The target was the TraK domain-containing protein from Arsenophonus nasoniae.

Target sequence: MNKLLFCLSFMLISTSIRAESLTVSPHSVVRLSVSNREPNVIAVMNDRIVEANSAAGKLADKKATDSGALIFTTEETTPFSLYIETEKGFGFTVNAIPVKKSQGINVSVMNAEAKADAVAQAWEK

Starting minibinder: PNMLAVFEVLQSYYGDELEEMKRYLMEFVQARIDKAIEELNQNGDKIEKLISILKDLLKAIENAQSLEEIKEASEKFDKEVEALENQ

The predicted pose of the binder on its target:
Amino acid sequence: MNKLLFCLSFMLISTSIRAESLTVSPHSVVRLSVSNREPNVIAVMNDRIVEANSAAGKLADKKATDSGALIFTTEETTPFSLYIETEKGFGFTVNAIPVKKSQGINVSVMNAEAKADAVAQAWEK
Amino acid sequence: PNMLAVFEVLQSYYGDELEEMKRYLMEFVQARIDKAIEELNQNGDKIEKLISILKDLLKAIENAQSLEEIKEASEKFDKEVEALENQ
Repeated sequence: MNKLLFCLSFMLISTSIRAESLTVSPHSVVRLSVSNREPNVIAVMNDRIVEANSAAGKLADKKATDSGALIFTTEETTPFSLYIETEKGFGFTVNAIPVKKSQGINVSVMNAEAKADAVAQAWEK
Repeated sequence: PNMLAVFEVLQSYYGDELEEMKRYLMEFVQARIDKAIEELNQNGDKIEKLISILKDLLKAIENAQSLEEIKEASEKFDKEVEALENQ
């Protein structure tokens, strides 16, 4: 009886294909609901995350991708701070609010100052 | 000024998100209108023409139903400003 093999093929879970974007000013604090069940992803557009720090033990696992995105997990149930710094010197704090979600976040951050500066330079040319 | 370059920079951030592109570009153009009006009190006819060209651009962006229409409006603006500067 091969019914167990068919059950495995039906347990395909699809995650959302749309990454959310967020505009963040340098040195600011942003509130973000993060999963405490699944990995979360934060990336910074046109930049690379090189540092992600929290109080000891708040991140159960963290990893940088080849593209400079941050992947992290947490087991926390109460809010905690996560400081992020990028290769180009952009820094901001995430006030992470853990939630019981079966799907992690996938957020692309826009540096408000870099975007404004790029627009201003383009306008003057 | 180079509105097409501004459009292209913003597209690298917002991609195909039409409403976000429109919102940012309309605020950007409106700020330029406000600045030009402030300068009009001290300058002559060229500033009045620039304000008119900016208002035309603002309306074209507001009415646009696609990013291609915004790109075309940006190119038209750039040509009109170039003509004004060469007078």

Every structure and every verdict on binding here came from computation, and none from measurement.

The first trial compared I70V, in the binder's fourth helix, with the starting design, our reference. Its predicted binding was judged equivalent. Valine is one carbon smaller than isoleucine, a mild change. Neither design could be placed reliably on the target, so there were no contacts to interpret, and the reference stayed.

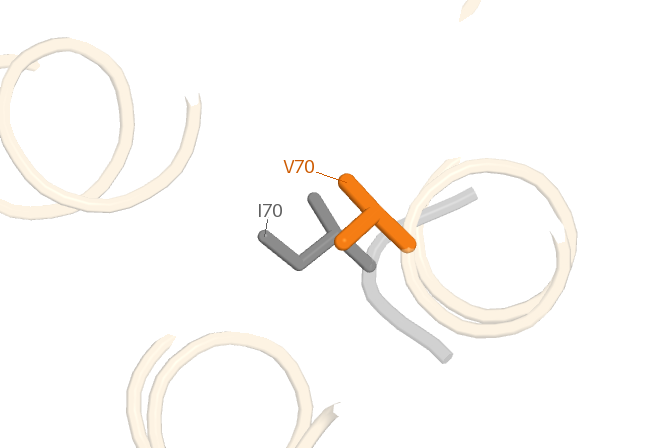
The binder's I70V site, with no target residue near enough to draw; in the close-ups, old side chains are gray, new ones orange and target residues blue. These views use one predicted model apiece and draw its polar contacts as dashes; the discussion ignores those that don't recur across predictions.

V6M, in the first helix, was expected to weaken the complex. It exchanged a compact, branched side chain for a longer, flexible one. With the placement uncertain before and after, contacts could not say why this hurt, and valine stayed.

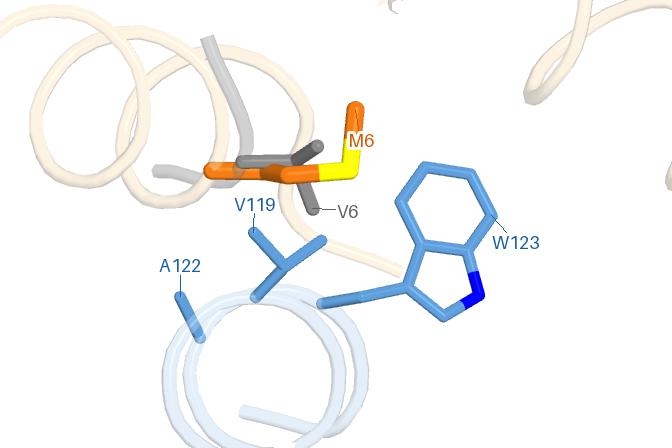
V6M, shown with target residues V119, A122 and W123.

Applied to this binder, P1M/Y13W/D45E was predicted to be detrimental. It changed the N-terminal residue, enlarged an aromatic ring in the first helix and lengthened an acidic side chain in the third. There was no dependable binding geometry and no way to separate the effects. The set was dropped.

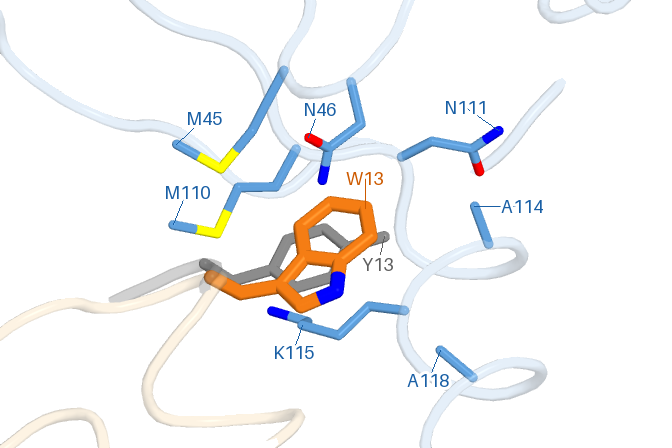
Y13W, shown with target residues including M45, N46, M110 and K115.

With A5K/V9A/L10F, the modelled interaction suffered. These mutations added a charge, shrank one hydrophobic side chain and enlarged its neighbor, all in the first helix. The binder still had no settled position, so the cause remained open, and none was kept.

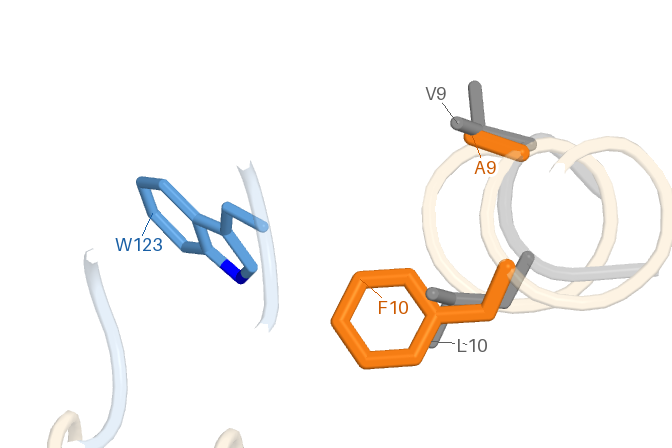
L10F and V9A with target W123, the reference superimposed on the variant's pose.

Next came N2S/M3Q/Y13I, whose predicted binding was judged worse. It shortened a polar residue in the N-terminal loop and, in the first helix, made position 3 polar and removed the ring at 13. Again there were no trustworthy contacts to explain the result, and the reference stood.

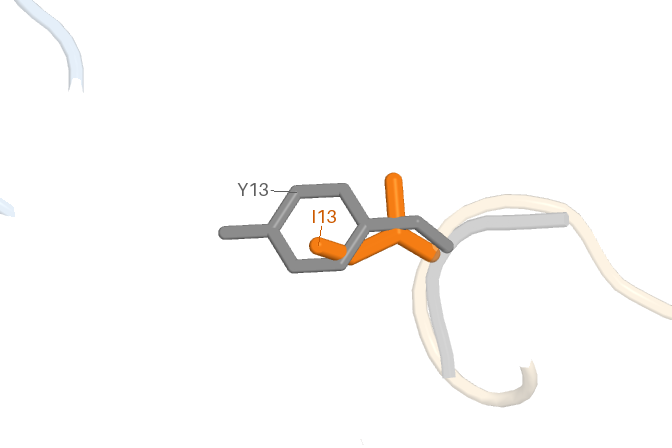
Y13I, with the reference superimposed on the variant's pose and no target residue within drawing range.

P1S was expected to leave the complex essentially unchanged. Replacing the rigid N-terminal proline with a small polar residue did nothing to resolve where the binder sat, and it was not adopted.

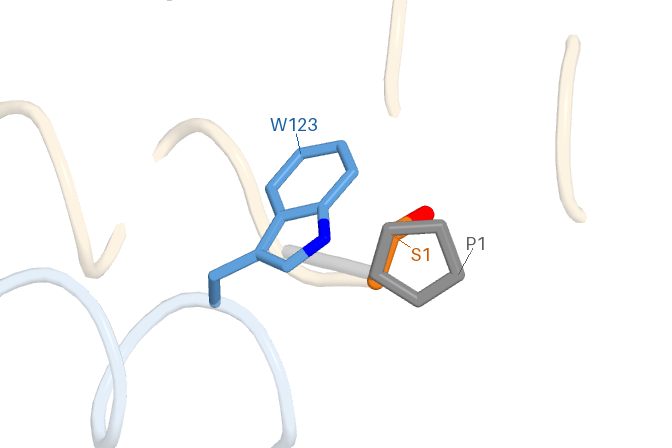
P1S, shown with target W123.

E48A, in the third helix, was predicted to be neutral for binding. It traded a negative charge for a small, helix-friendly side chain. The docking remained ambiguous, and glutamate stayed.

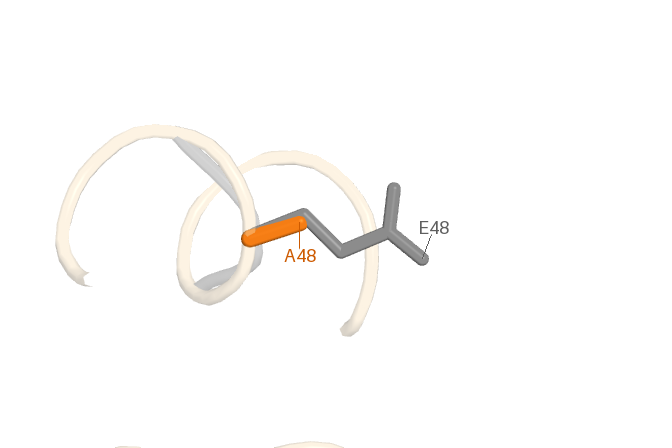
E48A, with the reference superimposed on the variant's pose and no target residue nearby.

The computed interaction suffered with A5R/S12R/Y13L. The first helix gained long, positively charged side chains and lost an aromatic ring. Without a credible pose, none of these could be singled out, and all were discarded.

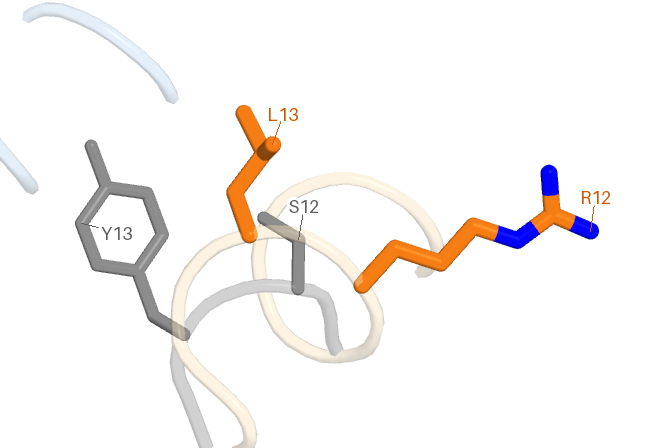
Y13L and S12R, with the reference superimposed on the variant's pose and no target residue close enough to show.

For A5S/Y13W/F77W, predicted binding came out about the same. It added a hydroxyl in the first helix and larger rings in the first and fourth, still without a defined interface. Y13W had now appeared in both a worse variant and a neutral one, so its own effect was unclear. We still had the starting design as the reference.

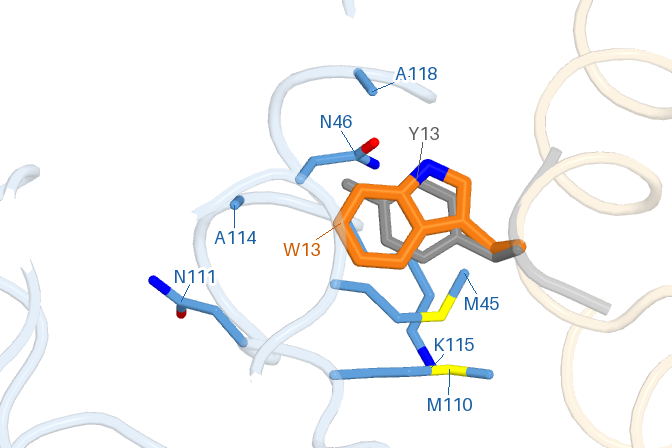
Y13W, shown with target residues including M110, A114, K115 and A118.

E17D/R32K/G44P was expected to strengthen the complex greatly. For the first time, the binder took up a well-defined position. K32, in its second helix, lay against the target's W123, and the hydrocarbon stem of lysine suits the flat face of a tryptophan. Neither D17, in the loop after the first helix, nor P44, in the third helix, made a consistent contact. Proline in place of glycine may have stiffened the backbone, but no mutation could take the credit alone. All three were carried into the new reference.

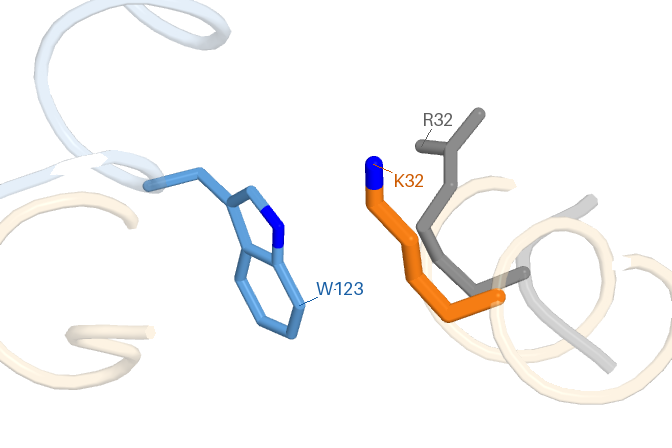
R32K, shown with target W123.

On that background, A31M was predicted to be beneficial. Position 31, in the second helix, had no persistent contact with the target as either alanine or methionine, so contacts did not explain the gain. The longer side chain might have improved packing within the binder. M31 joined the reference.

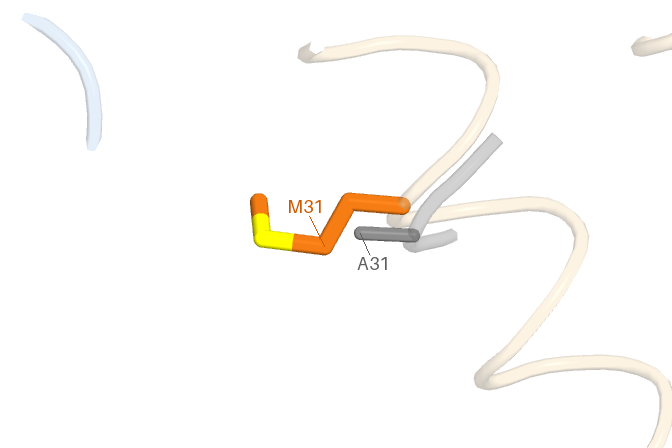
A31M, with no target residue near enough to draw.

With Y24R, the predicted interaction suffered. The binder's Y24, in the second helix, had rested on K115 and V119 in a target helix, whereas arginine held on to neither. Elsewhere, the binder's M3 lost the target's W123, and its V6 lost V119. A ring can cover both a valine and the stem of a lysine, while arginine brings a positive charge toward another. That mismatch plausibly loosened the wider interface, and tyrosine stayed.

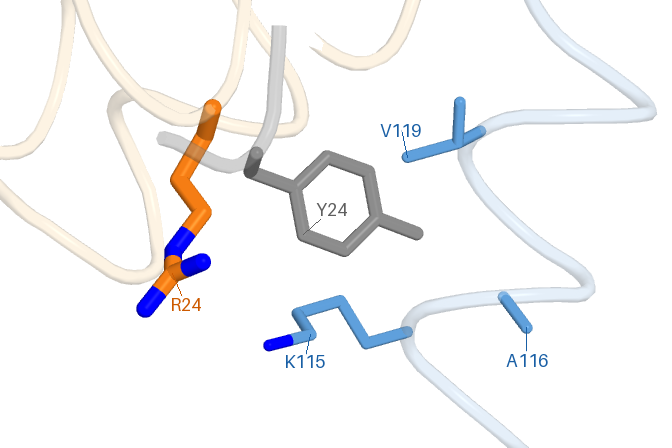
Y24R, shown with target residues K115, A116 and V119.

The V9L/Y13F/Y14F variant was judged far worse in predicted binding. In the reference's first helix, V9 had fitted against the target's A118 and V119. Both tyrosines had leaned on the target's M110 and K115, and Y14 had also hydrogen-bonded to K115. The variant could no longer be placed with confidence. These substitutions look conservative, but leucine may have crowded a snug site, and phenylalanine lacks tyrosine's hydrogen-bonding hydroxyl. Either change could have mattered, and the set was rejected.

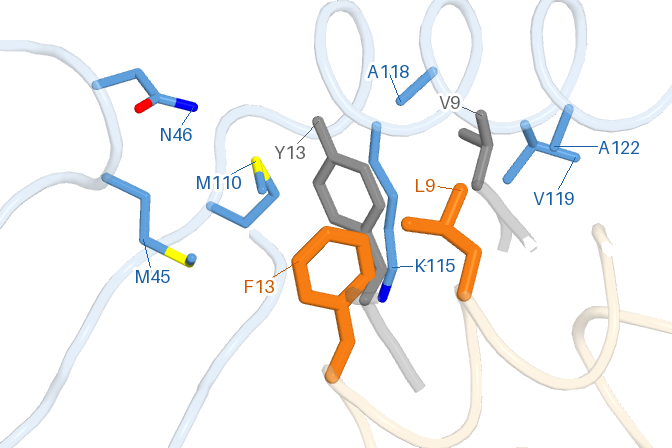
Y13F and V9L, shown with target residues including M110, K115, A118 and V119.

V6A/Y14A/F28Y was expected to weaken the complex severely. The binder's V6 had nestled among the target's V119, A122 and W123, and F28, from the second helix, had met V119 and W123. Y14 had supplied its packing and its hydrogen bond to K115. After the mutations, no reliable pose remained. The alanines removed hydrophobic surface, and tyrosine may have pushed a hydroxyl into a greasy patch, though their shares of the damage were unknown. None was kept.

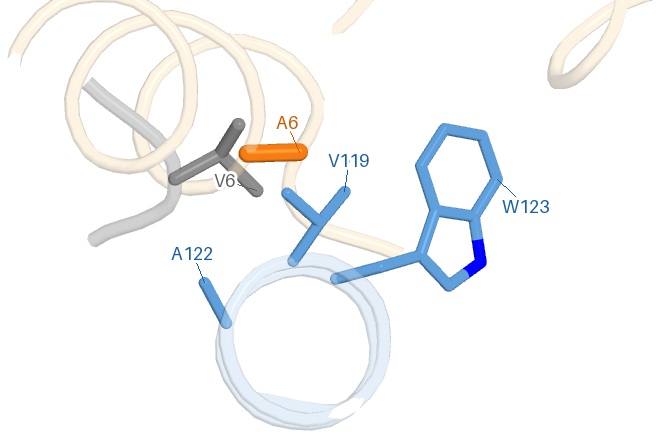
V6A, shown with target residues V119, A122 and W123.

K71R was predicted to be neutral. This position in the binder's fourth helix did not engage the target with either side chain, and the charge was preserved, so little change made sense. The reference kept its lysine.

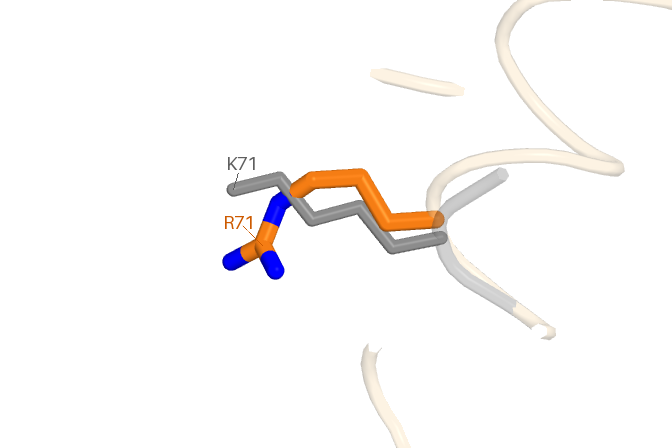
K71R, with no target residue within drawing range.

The modelled interaction suffered badly with N2I. In the binder's N-terminal loop, N2 had made a backbone-to-backbone hydrogen bond with the target's W123. With isoleucine, the whole placement became uncertain. Why should a side chain matter to a backbone bond? Asparagine often caps the start of a helix and may have held this backbone in position, which isoleucine would do poorly. Asparagine stayed.

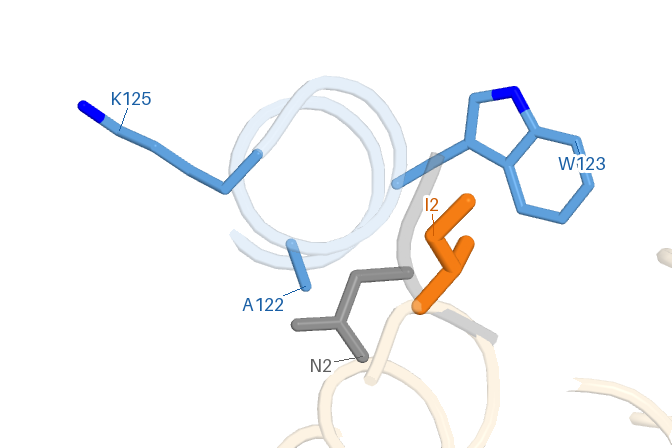
N2I, shown with target residues A122, W123 and K125.

For N2M/Y14Q/Y24W, predicted binding was judged far worse. The reference had used N2 for the backbone bond to W123, Y14 to engage M110 and K115, and Y24 to cover K115 and V119. The variant had no convincing binding mode. Methionine is another poor helix cap, glutamine lacks a ring, and tryptophan may have been too bulky. Losing N2 had already proved costly by itself, so this said little about the other two mutations. The reference was retained.

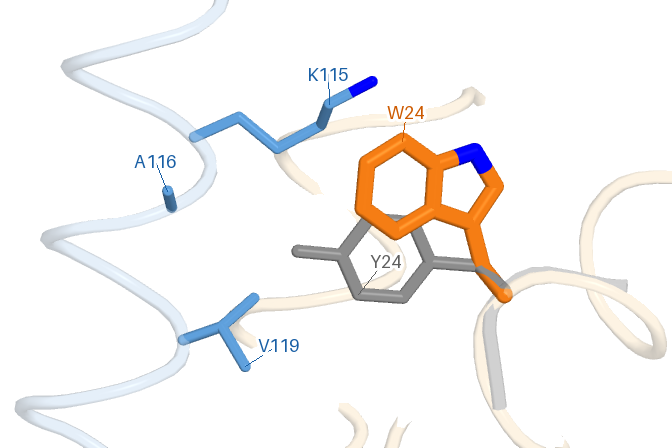
Y24W with target residues K115, A116 and V119, the variant superimposed on the reference's pose.

P1S/E20G/V29I was expected to strengthen the complex. Serine at position 1 touched the target's W123, as proline had, and positions 20 and 29, in the second helix, made no lasting target contact before or after. The new contacts appeared elsewhere. The binder's S12 hydrogen-bonded to the target's N46, Y13 settled against that same loop residue, and D17 hydrogen-bonded to S21 in a target strand. This suggested a small shift in how the binder sat. P1S had been neutral alone, but in a design without a defined interface, so the credit could not be assigned. All three mutations were kept.

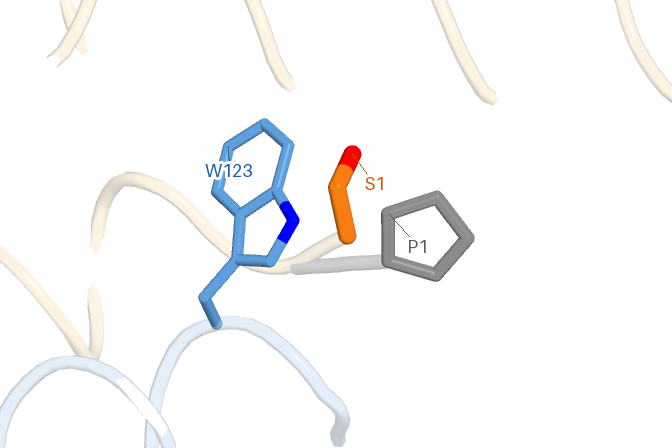
P1S, shown with target W123.

That variant was the best design overall. It carried P1S/E17D/E20G/V29I/A31M/R32K/G44P, had a confidently modelled interface and was predicted to bind far better than the start.

Final sequence: SNMLAVFEVLQSYYGDDLEGMKRYLMEFIQMKIDKAIEELNQNPDKIEKLISILKDLLKAIENAQSLEEIKEASEKFDKEVEALENQ

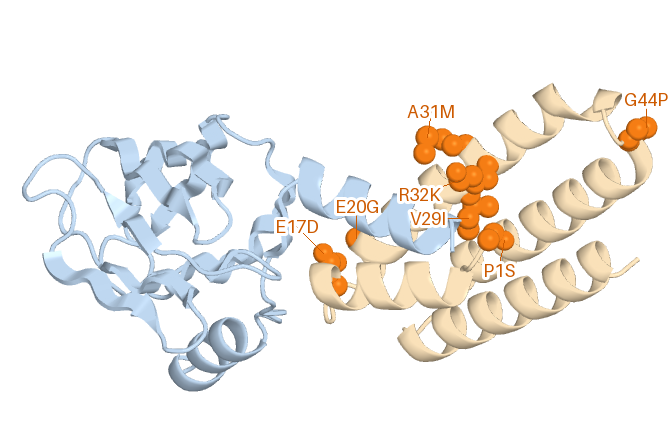
The final complex, with the target in pale blue, the binder in pale orange and side chains that differ from the start as orange spheres.

So what did this target want? The predictions favored a largely hydrophobic face against its helical stretch from K115 to W123. Compact binder side chains met the middle of it: A5 on A122, V6 on V119, A122 and W123, V9 on A118 and V119, and L10 on K115 and V119. The target's W123 was surrounded by the binder's S1, M3, F28, K32 and F77, mostly offering rings or hydrocarbon chains, and position 2 favored asparagine over a hydrophobic residue at the backbone hydrogen bond.

At the other end, the predictions favored tyrosines: the binder's Y13 across the target's M45, N46, M110 and K115, Y14 on M110 and K115 with its hydrogen bond, and Y24 over K115 and V119. The binder's short, polar S12 and D17 added hydrogen bonds to the target's N46 and S21.

The clearest things to avoid, each predicted to hurt on its own, were isoleucine at binder position 2, arginine at 24 and, in the starting design, methionine at 6. Resizing V9, stripping the tyrosines of their rings or hydroxyls, and adding a hydroxyl to F28 were also suspect, though tested only in combination. The predicted gains came with the core hydrophobic residues left intact and with mutations at the rim of the interface or outside it.